# Edits to a nanobody against tachylectin

The target is tachylectin from Geodermatophilaceae.

Target sequence: MAPNVTFYRSDDGALSVGHIDGSVLTFENQGGAAPNRTHIVTIGPDVLFYRSDDGTFFVGRIDSSGHLIGSQSGSTVQDWTHIVTIGSNVLFYRSDDGEFSVGHIDSSGHLVETHSNRVAPNWTHIRAVGYNVLLYRSDDGKFSVGHIDSSGHLVETHSSGSASNWTHIVAVG

Starting nanobody, numbered sequentially along the chain: EVQLVESGGGLVQAGGSLRLSCVASGIIDDYTAVAWYRQPPGNERDWVATIERSRTYYADSVKGRFTVSRDNAKNTLYLQMNSLEPEDTATYYCWDELNSIWGQGTLVTVSS

Backbone model:
């Protein structure tokens, strides 16, 4: 399937899927219904939309025609502040208390939780780096490194300090 | 496959009211975000209102005049339109996000 781009407008919940054929972007409106979604991430062909203030989410999948077809609407924990894809897994994290959930999208297009627990609060940046995850706290420069194991559990493997006040962290690779 | 059918459109004088219905041929659960859009003649389709669970959302142009609701037992979405203005003239469509489908539309004409 050609590469696809999903556009979302928070004011009215509008959705569109486009793709680039050669040098031209083509797309059409998919409709849309749920304004104020705060997080959108991709996991393979799946797109997860989440709204933090009520915990609602929507999962859609790009079909062979390039259309986003819904597979699940539901609710989960409110106030996730970070949602990050690591391989086929998704990590949800709430900075205020360090609560997290790890999940994935199953073959039916449904979000399935495999692990929930608590890590240190106040991580400001969370990034996938290959199959690892980096958590960084800008106030004091501390970081933690972990990964999602074969059971879908978050395992922290290393922590130390770095310079405080990094504002942008991006994976290269 | 779910299909959506709008009804209740028609000709109405400014200041009047209409209630639109959108009936689904399948089950629409509370988690599904469902919306009304409208397409004025010669213009793009504009968002009007959304209902998702117990929350409702409205475009600024219709707040206080339009009310969206649903009756899950009847698989029906409603749009109550009050204090209609000529600018409300459009074909009104319902949209079901989970099933990614539009209805066929119902025409509302508001005469001055």
């Amino acid at each position: 399937m050609a590469p696809n781009v999903t556009f979302y407008r928070s004011d009215d919940g509008a959705l569109s899927v486009g793709h680039i054929d050669g040098s031209v972007l083509t797309f059409e409106n998919q409709g849309g219904a749920a304004p104020n979604r705060t997080h959108i991430v991709t996991i393979g062909p799946d797109v997860l939309f989440y709204r933090s203030d009520d915990g609602t989410f929507f999962v859609g999948r790009i079909d062979s025609s390039g259309h986003l077809i819904g597979s699940q609407s539901g609710s989960t924990v409110q106030d996730w502040t970070h949602i990050v894809t690591i391989g086929s897994n998704v990590l949800f994290y709430r900075s205020d208390d360090g609560e997290f959930s790890v999940g994935h999208i199953d073959s039916s297009g449904h979000l399935v939780e495999t692990h929930s627990n608590r890590v240190a609060p106040n991580w400001t940046h969370i990034r996938a780096v290959g199959y690892n995850v980096l958590l960084y706290r800008s106030d004091d420069g501390k970081f933690s490194v972990g990964h999602i194991d074969s059971s879908g559990h978050l395992v922290e493997t290393h922590s130390s300090g770095s310079a405080s006040n990094w504002t942008h962290i991006v994976a290269v690779g | 496959e779910v299909q959506l059918v709008e009804s209740g459109g028609g000709l109405v004088q400014a200041g009047g009211s209409l209630r639109l219905s959108c009936v689904a041929s399948g089950i629409i659960d509370d988690y599904t975000a469902v919306a009304w859009y409208r397409q004025p003649p010669g213009n793009e389709r504009d968002w009007v209102a959304t209902i998702e669970r117990s929350r409702t959302y409205y475009a600024d142009s219709v707040k206080g005049r339009f009310t969206v609701s649903r009756d899950n037992a009847k698989n029906t979405l409603y749009l109550q339109m009050n204090s209609l203005e000529p600018e409300d003239t459009a074909t009104y469509y319902c949209w079901d996000e989970l099933n990614s489908i539009w209805g066929q539309g119902t025409l509302v004409t508001v005469s001055s």

Every structure and outcome here is a computed prediction, not a laboratory measurement.

1. Introducing Y31G+R53E into the starting design, the first reference, leaves its predicted grip about the same. In CDR1, binder Tyr31 lies against target Ser73, Gly74 and Ser75, whereas glycine only grazes Ser73. In CDR2, Arg53 rests on target Thr56, while glutamate finds no lasting partner. These contacts appear dispensable in this combination, and neither edit is kept.

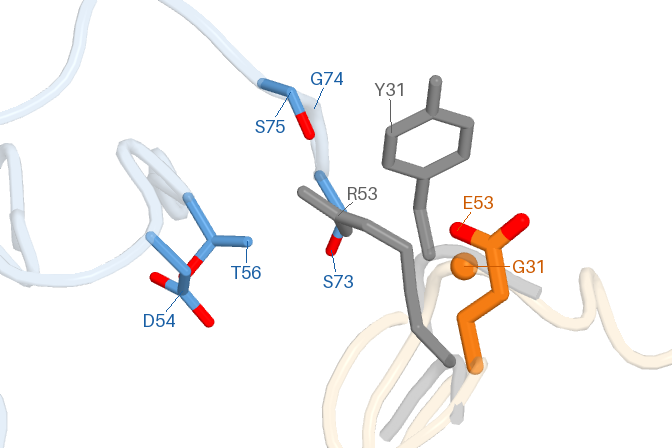
Y31G+R53E near target Asp54, Thr56 and Ser73 to Ser75, with old side chains gray, new ones orange and target residues blue. Dashes in these pictures mark polar contacts in a single prediction; the description keeps to bonds found in a majority of the models.

2. In terms of predicted binding, R53L is neither a clear gain nor a clear loss. Leucine only brushes target Thr56, where arginine packs, and binder Trp47 picks up contact with target Pro35. The arginine seems to contribute little, and the reference stands.

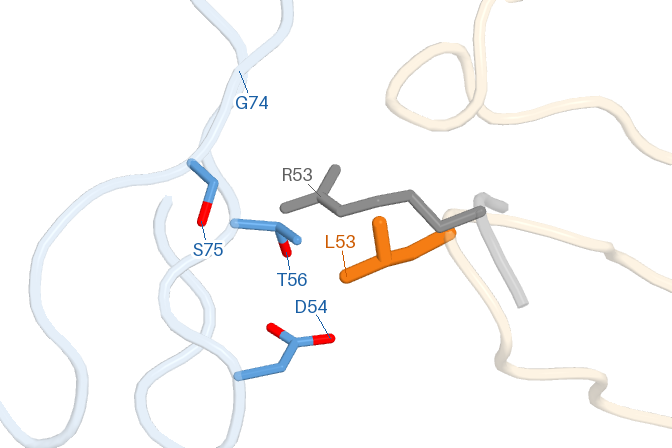
R53L beside target Asp54, Thr56, Gly74 and Ser75.

3. With L98K, predicted binding goes down. Leu98, in CDR3, lies along target Gly70, Ser71 and Gln72, its backbone hydrogen-bonded to that of Gly70. The lysine variant cannot be placed reliably, so its contacts are unknown, but a charged tip may be a poor substitute for nonpolar packing on this strand. Leucine stays.

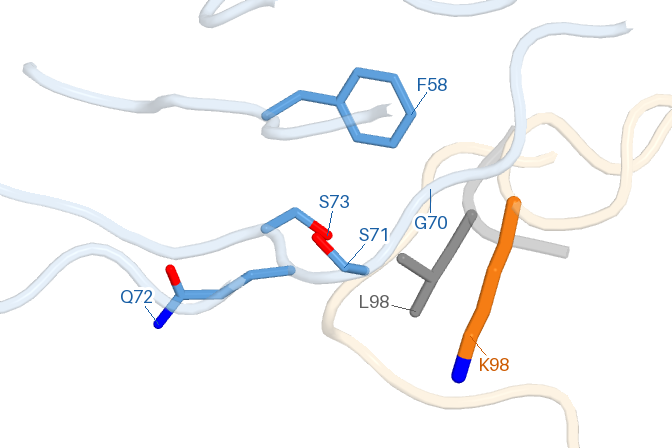
L98K with target Phe58 and Gly70 to Ser73.

4. Grafting Y57W onto the reference greatly improves its modelled grip. Tyr57, in CDR2, meets only target Pro35. Tryptophan keeps that contact, reaches target Arg51 and forms a hydrogen bond with target Asn36, while binder Glu97 gains a hydrogen bond to the backbone of target Ala34. The broader ring, with its NH donor, apparently outweighs the losses: binder Ala33 and Ala35 leave target Ala33, and binder Tyr37 releases the backbone of target Gly32. This variant becomes the reference.

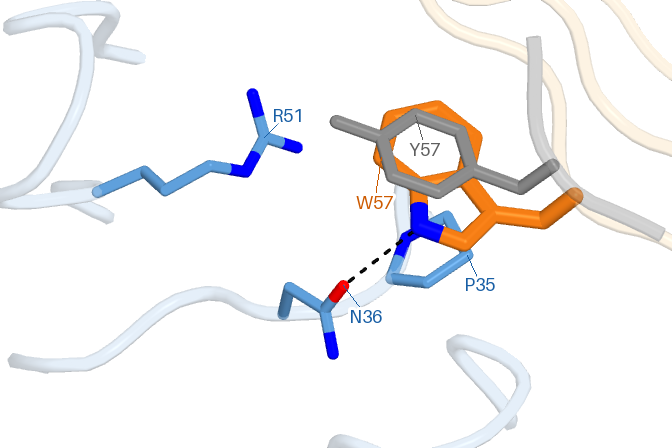
Y57W among target Pro35, Asn36 and Arg51.

5. For predicted binding, W57E is a step backward from the reference. Glutamate still touches target Pro35 but loses Asn36 and Arg51, forming no salt bridge with the latter despite its charge. The contacts that binder Ala33, Ala35 and Tyr37 gave up in variant 4 return, without making up the difference. The site seems to favor a broad ring over an opposite charge, and Trp57 is retained.

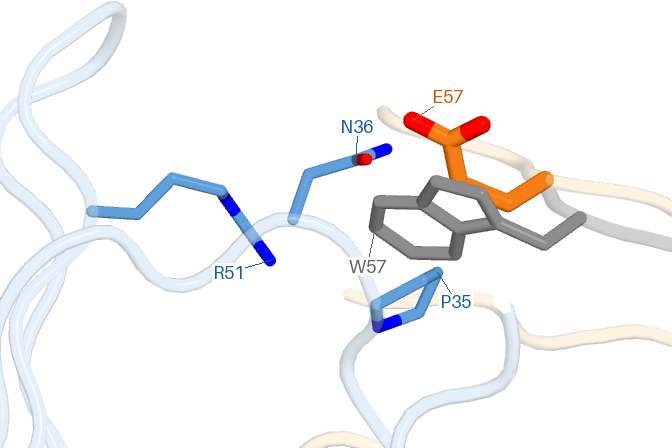
W57E beside target Pro35, Asn36 and Arg51.

6. With Y31Q+E97Q, computed binding falls. Binder Gln31 keeps target Ser73 but no longer covers Gly74 and Ser75. In CDR3, Gln97 preserves the packing against target Ala33 and Phe58 and the hydrogen bond to the Ala34 backbone, but the neutral amide loses the salt bridge with target Arg37. That loss is a plausible cause, although the edits cannot be separated. Both are dropped.

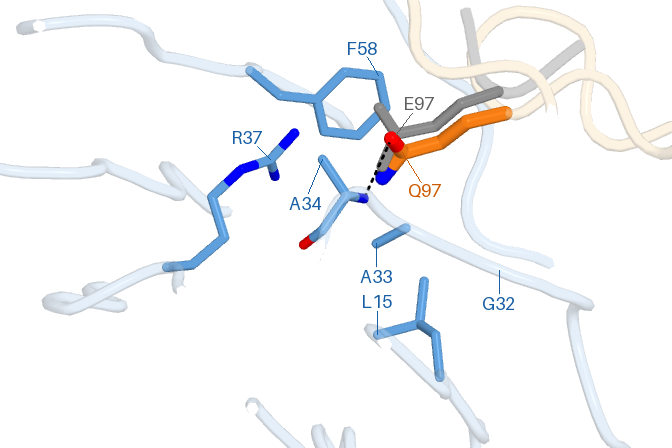
E97Q with target Ala33, Ala34, Arg37 and Phe58.

7. Adding R53G+W57Y to the reference loosens its predicted grip sharply. Glycine removes the faint contacts of binder Arg53 with target Asp54, Thr56 and Ser75, and the return to tyrosine gives up target Asn36 and Arg51. Farther away, binder Glu97 loses target Ala34 and binder Leu98 loses target Gly70. Variant 4 suggests that the missing tryptophan explains much of the decline, though a more flexible CDR2 could add to it. The reference is unchanged.

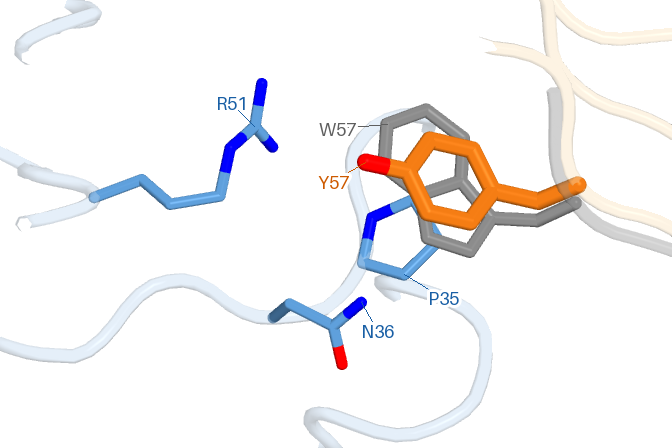
W57Y near target Pro35, Asn36 and Arg51.

8. In terms of modelled binding, W95L is a setback. Trp95, in CDR3, lies against target Gly32 and hydrogen-bonds to its backbone. Leucine scarcely reaches that residue, and binder Leu98 also loses contact with target Ser71. A glycine-rich loop leaves its backbone accessible, which probably suits a flat ring with a donor better than a short, branched hydrocarbon. Trp95 stays.

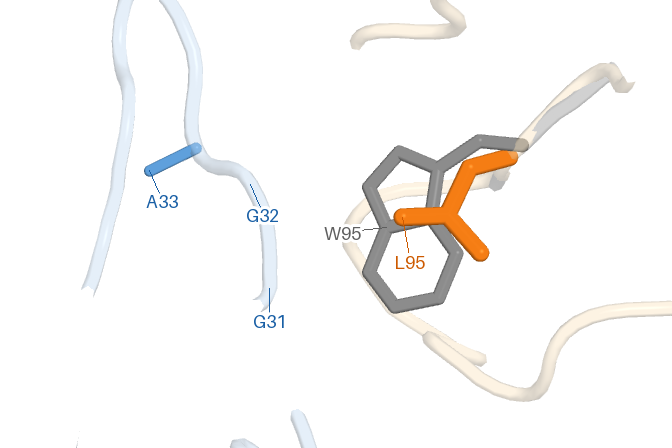
W95L against target Gly31, Gly32 and Ala33.

9. With E52F, predicted binding drops steeply. In the reference, Glu52 of CDR2 forms salt bridges with target Arg37 and Arg51. The variant yields no trustworthy arrangement of the complex, so any explanation is tentative, but a bulky ring without a polar group may fit badly beside these arginines. The edit is discarded.

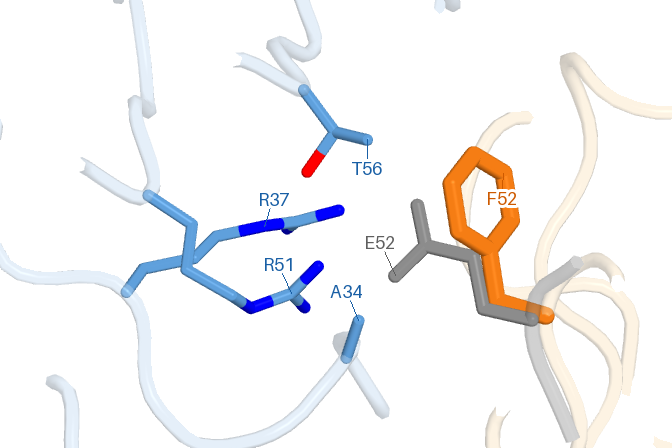
E52F laid onto the pose of the reference, with target Ala34, Arg37, Arg51 and Thr56.

10. Placing E52L in the reference also greatly weakens its computed grip. Leucine settles against target Thr56 and engages neither Arg37 nor Arg51, while binder Arg55 loses its salt bridge to target Asp54. New contacts from binder Tyr37, Trp95 and Trp102 to the target loop at Gly31 and Gly32 do not compensate. Together with variant 9, this suggests that the target arginines need a polar partner here. Glu52 is retained.

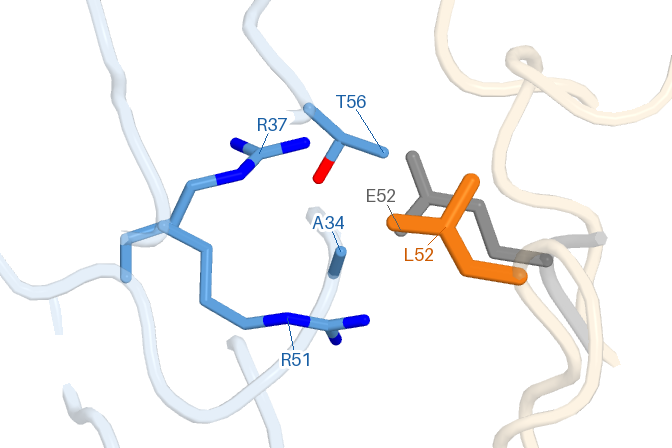
E52L among target Ala34, Arg37, Arg51 and Thr56.

11. In predicted binding, D29S+W57F falls short of the reference. Position 29, in CDR1, makes no persistent contact as either residue. Binder Phe57 keeps target Pro35 but loses Arg51 and Asn36, and the backbone hydrogen bond between binder Leu98 and target Gly70 disappears. An indirect effect of D29S is possible, but the result agrees with the other edits at position 57: an aromatic ring alone does not seem to replace tryptophan. Neither edit is kept.

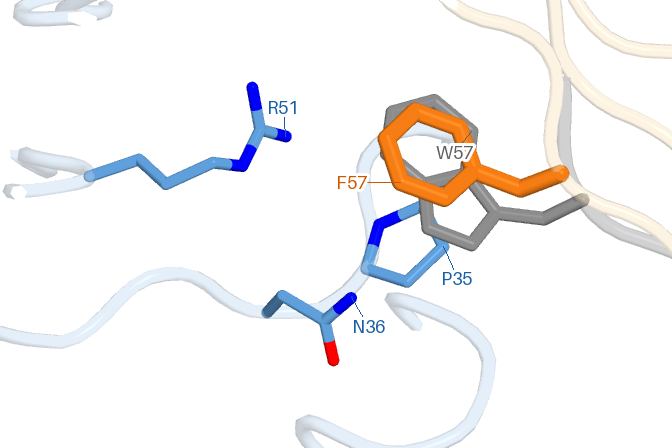
W57F with target Pro35, Asn36 and Arg51.

12. With L98P, expected binding goes down. Proline keeps the backbone hydrogen bond to target Gly70, presumably through its carbonyl since it has no NH, but no longer covers target Ser71 and Gln72. Binder Arg53 gains a hydrogen bond to target Ser75. The backbone link thus appears insufficient without a side chain extending along the strand, and the reference stands.

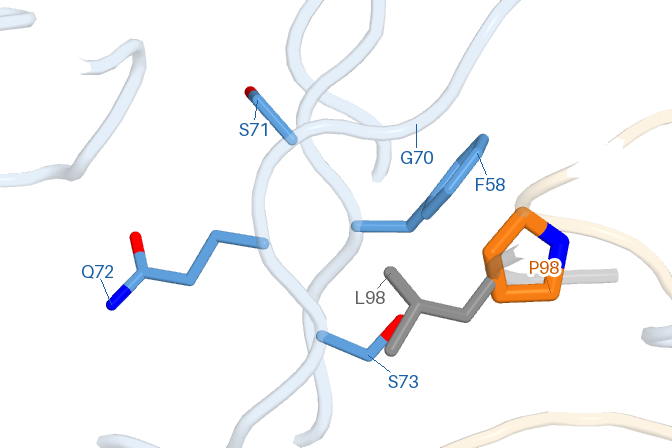
L98P beside target Phe58 and Gly70 to Ser73.

13. Grafting Y31Q+R55F onto the reference loosens its predicted grip severely. The edits remove the ring that covers target Ser73 to Ser75 and the CDR2 arginine that pairs with target Asp53 and Asp54. The new complex is too uncertain to read contacts from. Losing the salt bridges may cost more than is gained by ending the repulsion between binder Arg55 and target Arg51, but Y31Q, also present in variant 6, may share the blame. Both edits are dropped.

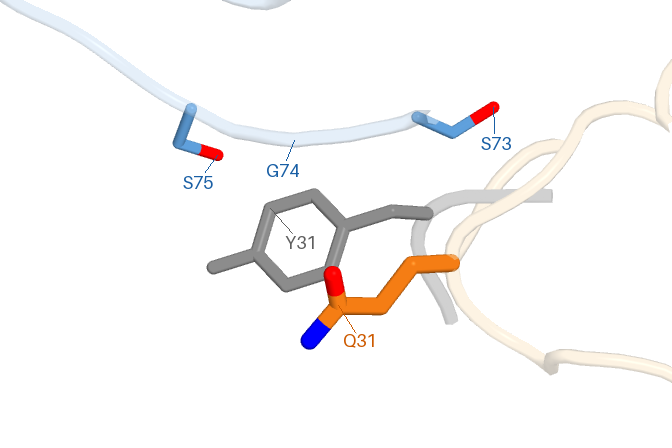
Y31Q near target Ser73, Gly74 and Ser75.

14. In terms of predicted binding, E52Q+N99R is an improvement over the reference. Binder Gln52 exchanges the salt bridges with target Arg37 and Arg51 for a hydrogen bond to Arg51. In CDR3, Asn99 has no stable partner, and arginine merely skims target Ile69. These contacts do not explain the gain, and neither edit can be credited alone. Position 52 evidently can do without a charge in this pairing, perhaps because it remains polar. Both edits pass into the new reference.

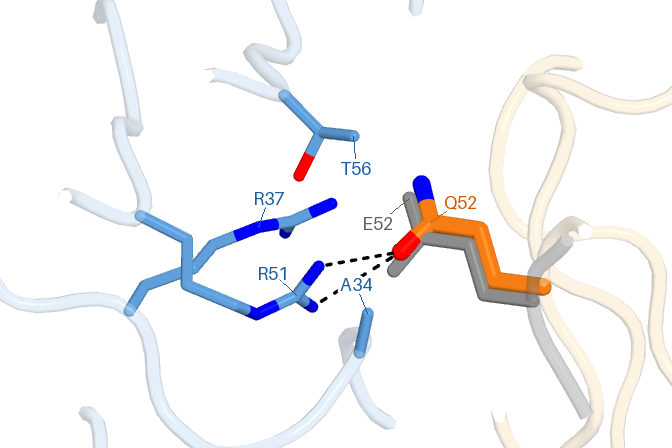
E52Q with target Ala34, Arg37, Arg51 and Thr56.

15. With L98F, predicted binding goes up. Phenylalanine preserves the backbone hydrogen bond to target Gly70 and the packing from Gly70 to Gln72. It gives up the contact that leucine makes with target Phe58 in the current reference, but extends to target Ser73. A larger, flat, nonpolar face probably covers this strand better than leucine, proline or lysine can. The edit is kept.

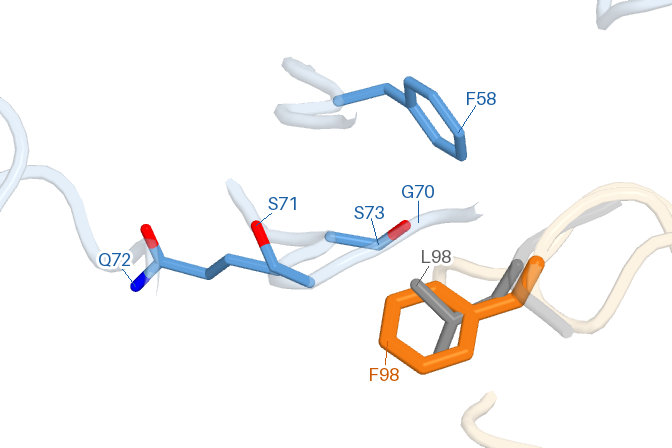
L98F alongside target Phe58 and Gly70 to Ser73.

The best design overall is variant 15, which carries E52Q+Y57W+L98F+N99R. Its interface is modelled with confidence, and it is predicted to bind far better than the starting nanobody.

Final sequence: EVQLVESGGGLVQAGGSLRLSCVASGIIDDYTAVAWYRQPPGNERDWVATIQRSRTWYADSVKGRFTVSRDNAKNTLYLQMNSLEPEDTATYYCWDEFRSIWGQGTLVTVSS

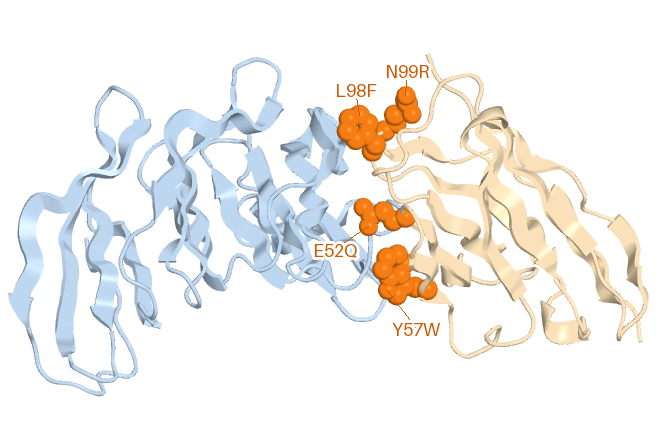
The whole final complex, with the target pale blue, the binder pale orange and the side chains that differ from the start as orange spheres.

Against this target, the predictions favor large aromatic side chains at three binder positions. Tryptophan at 57, the source of the largest gain, spans target Pro35 and Arg51 and hydrogen-bonds to Asn36. Tryptophan at 95 lies on the target loop around Gly32 and bonds to its backbone. Phenylalanine at 98 covers the target strand from Gly70 to Ser73.

They also favor polar partners for the target's charged residues. Binder position 52 takes glutamate or, alongside Arg99, glutamine, facing target Arg51. Binder Glu97 opposite target Arg37, and binder Arg55 opposite target Asp53 and Asp54, look worth keeping, though each is changed only together with Y31Q. Binder position 53 appears tolerant, and the evidence on Tyr31 is mixed.

The edits to avoid, on these predictions, are hydrophobic residues at 52, smaller replacements for either tryptophan, and lysine or proline at 98.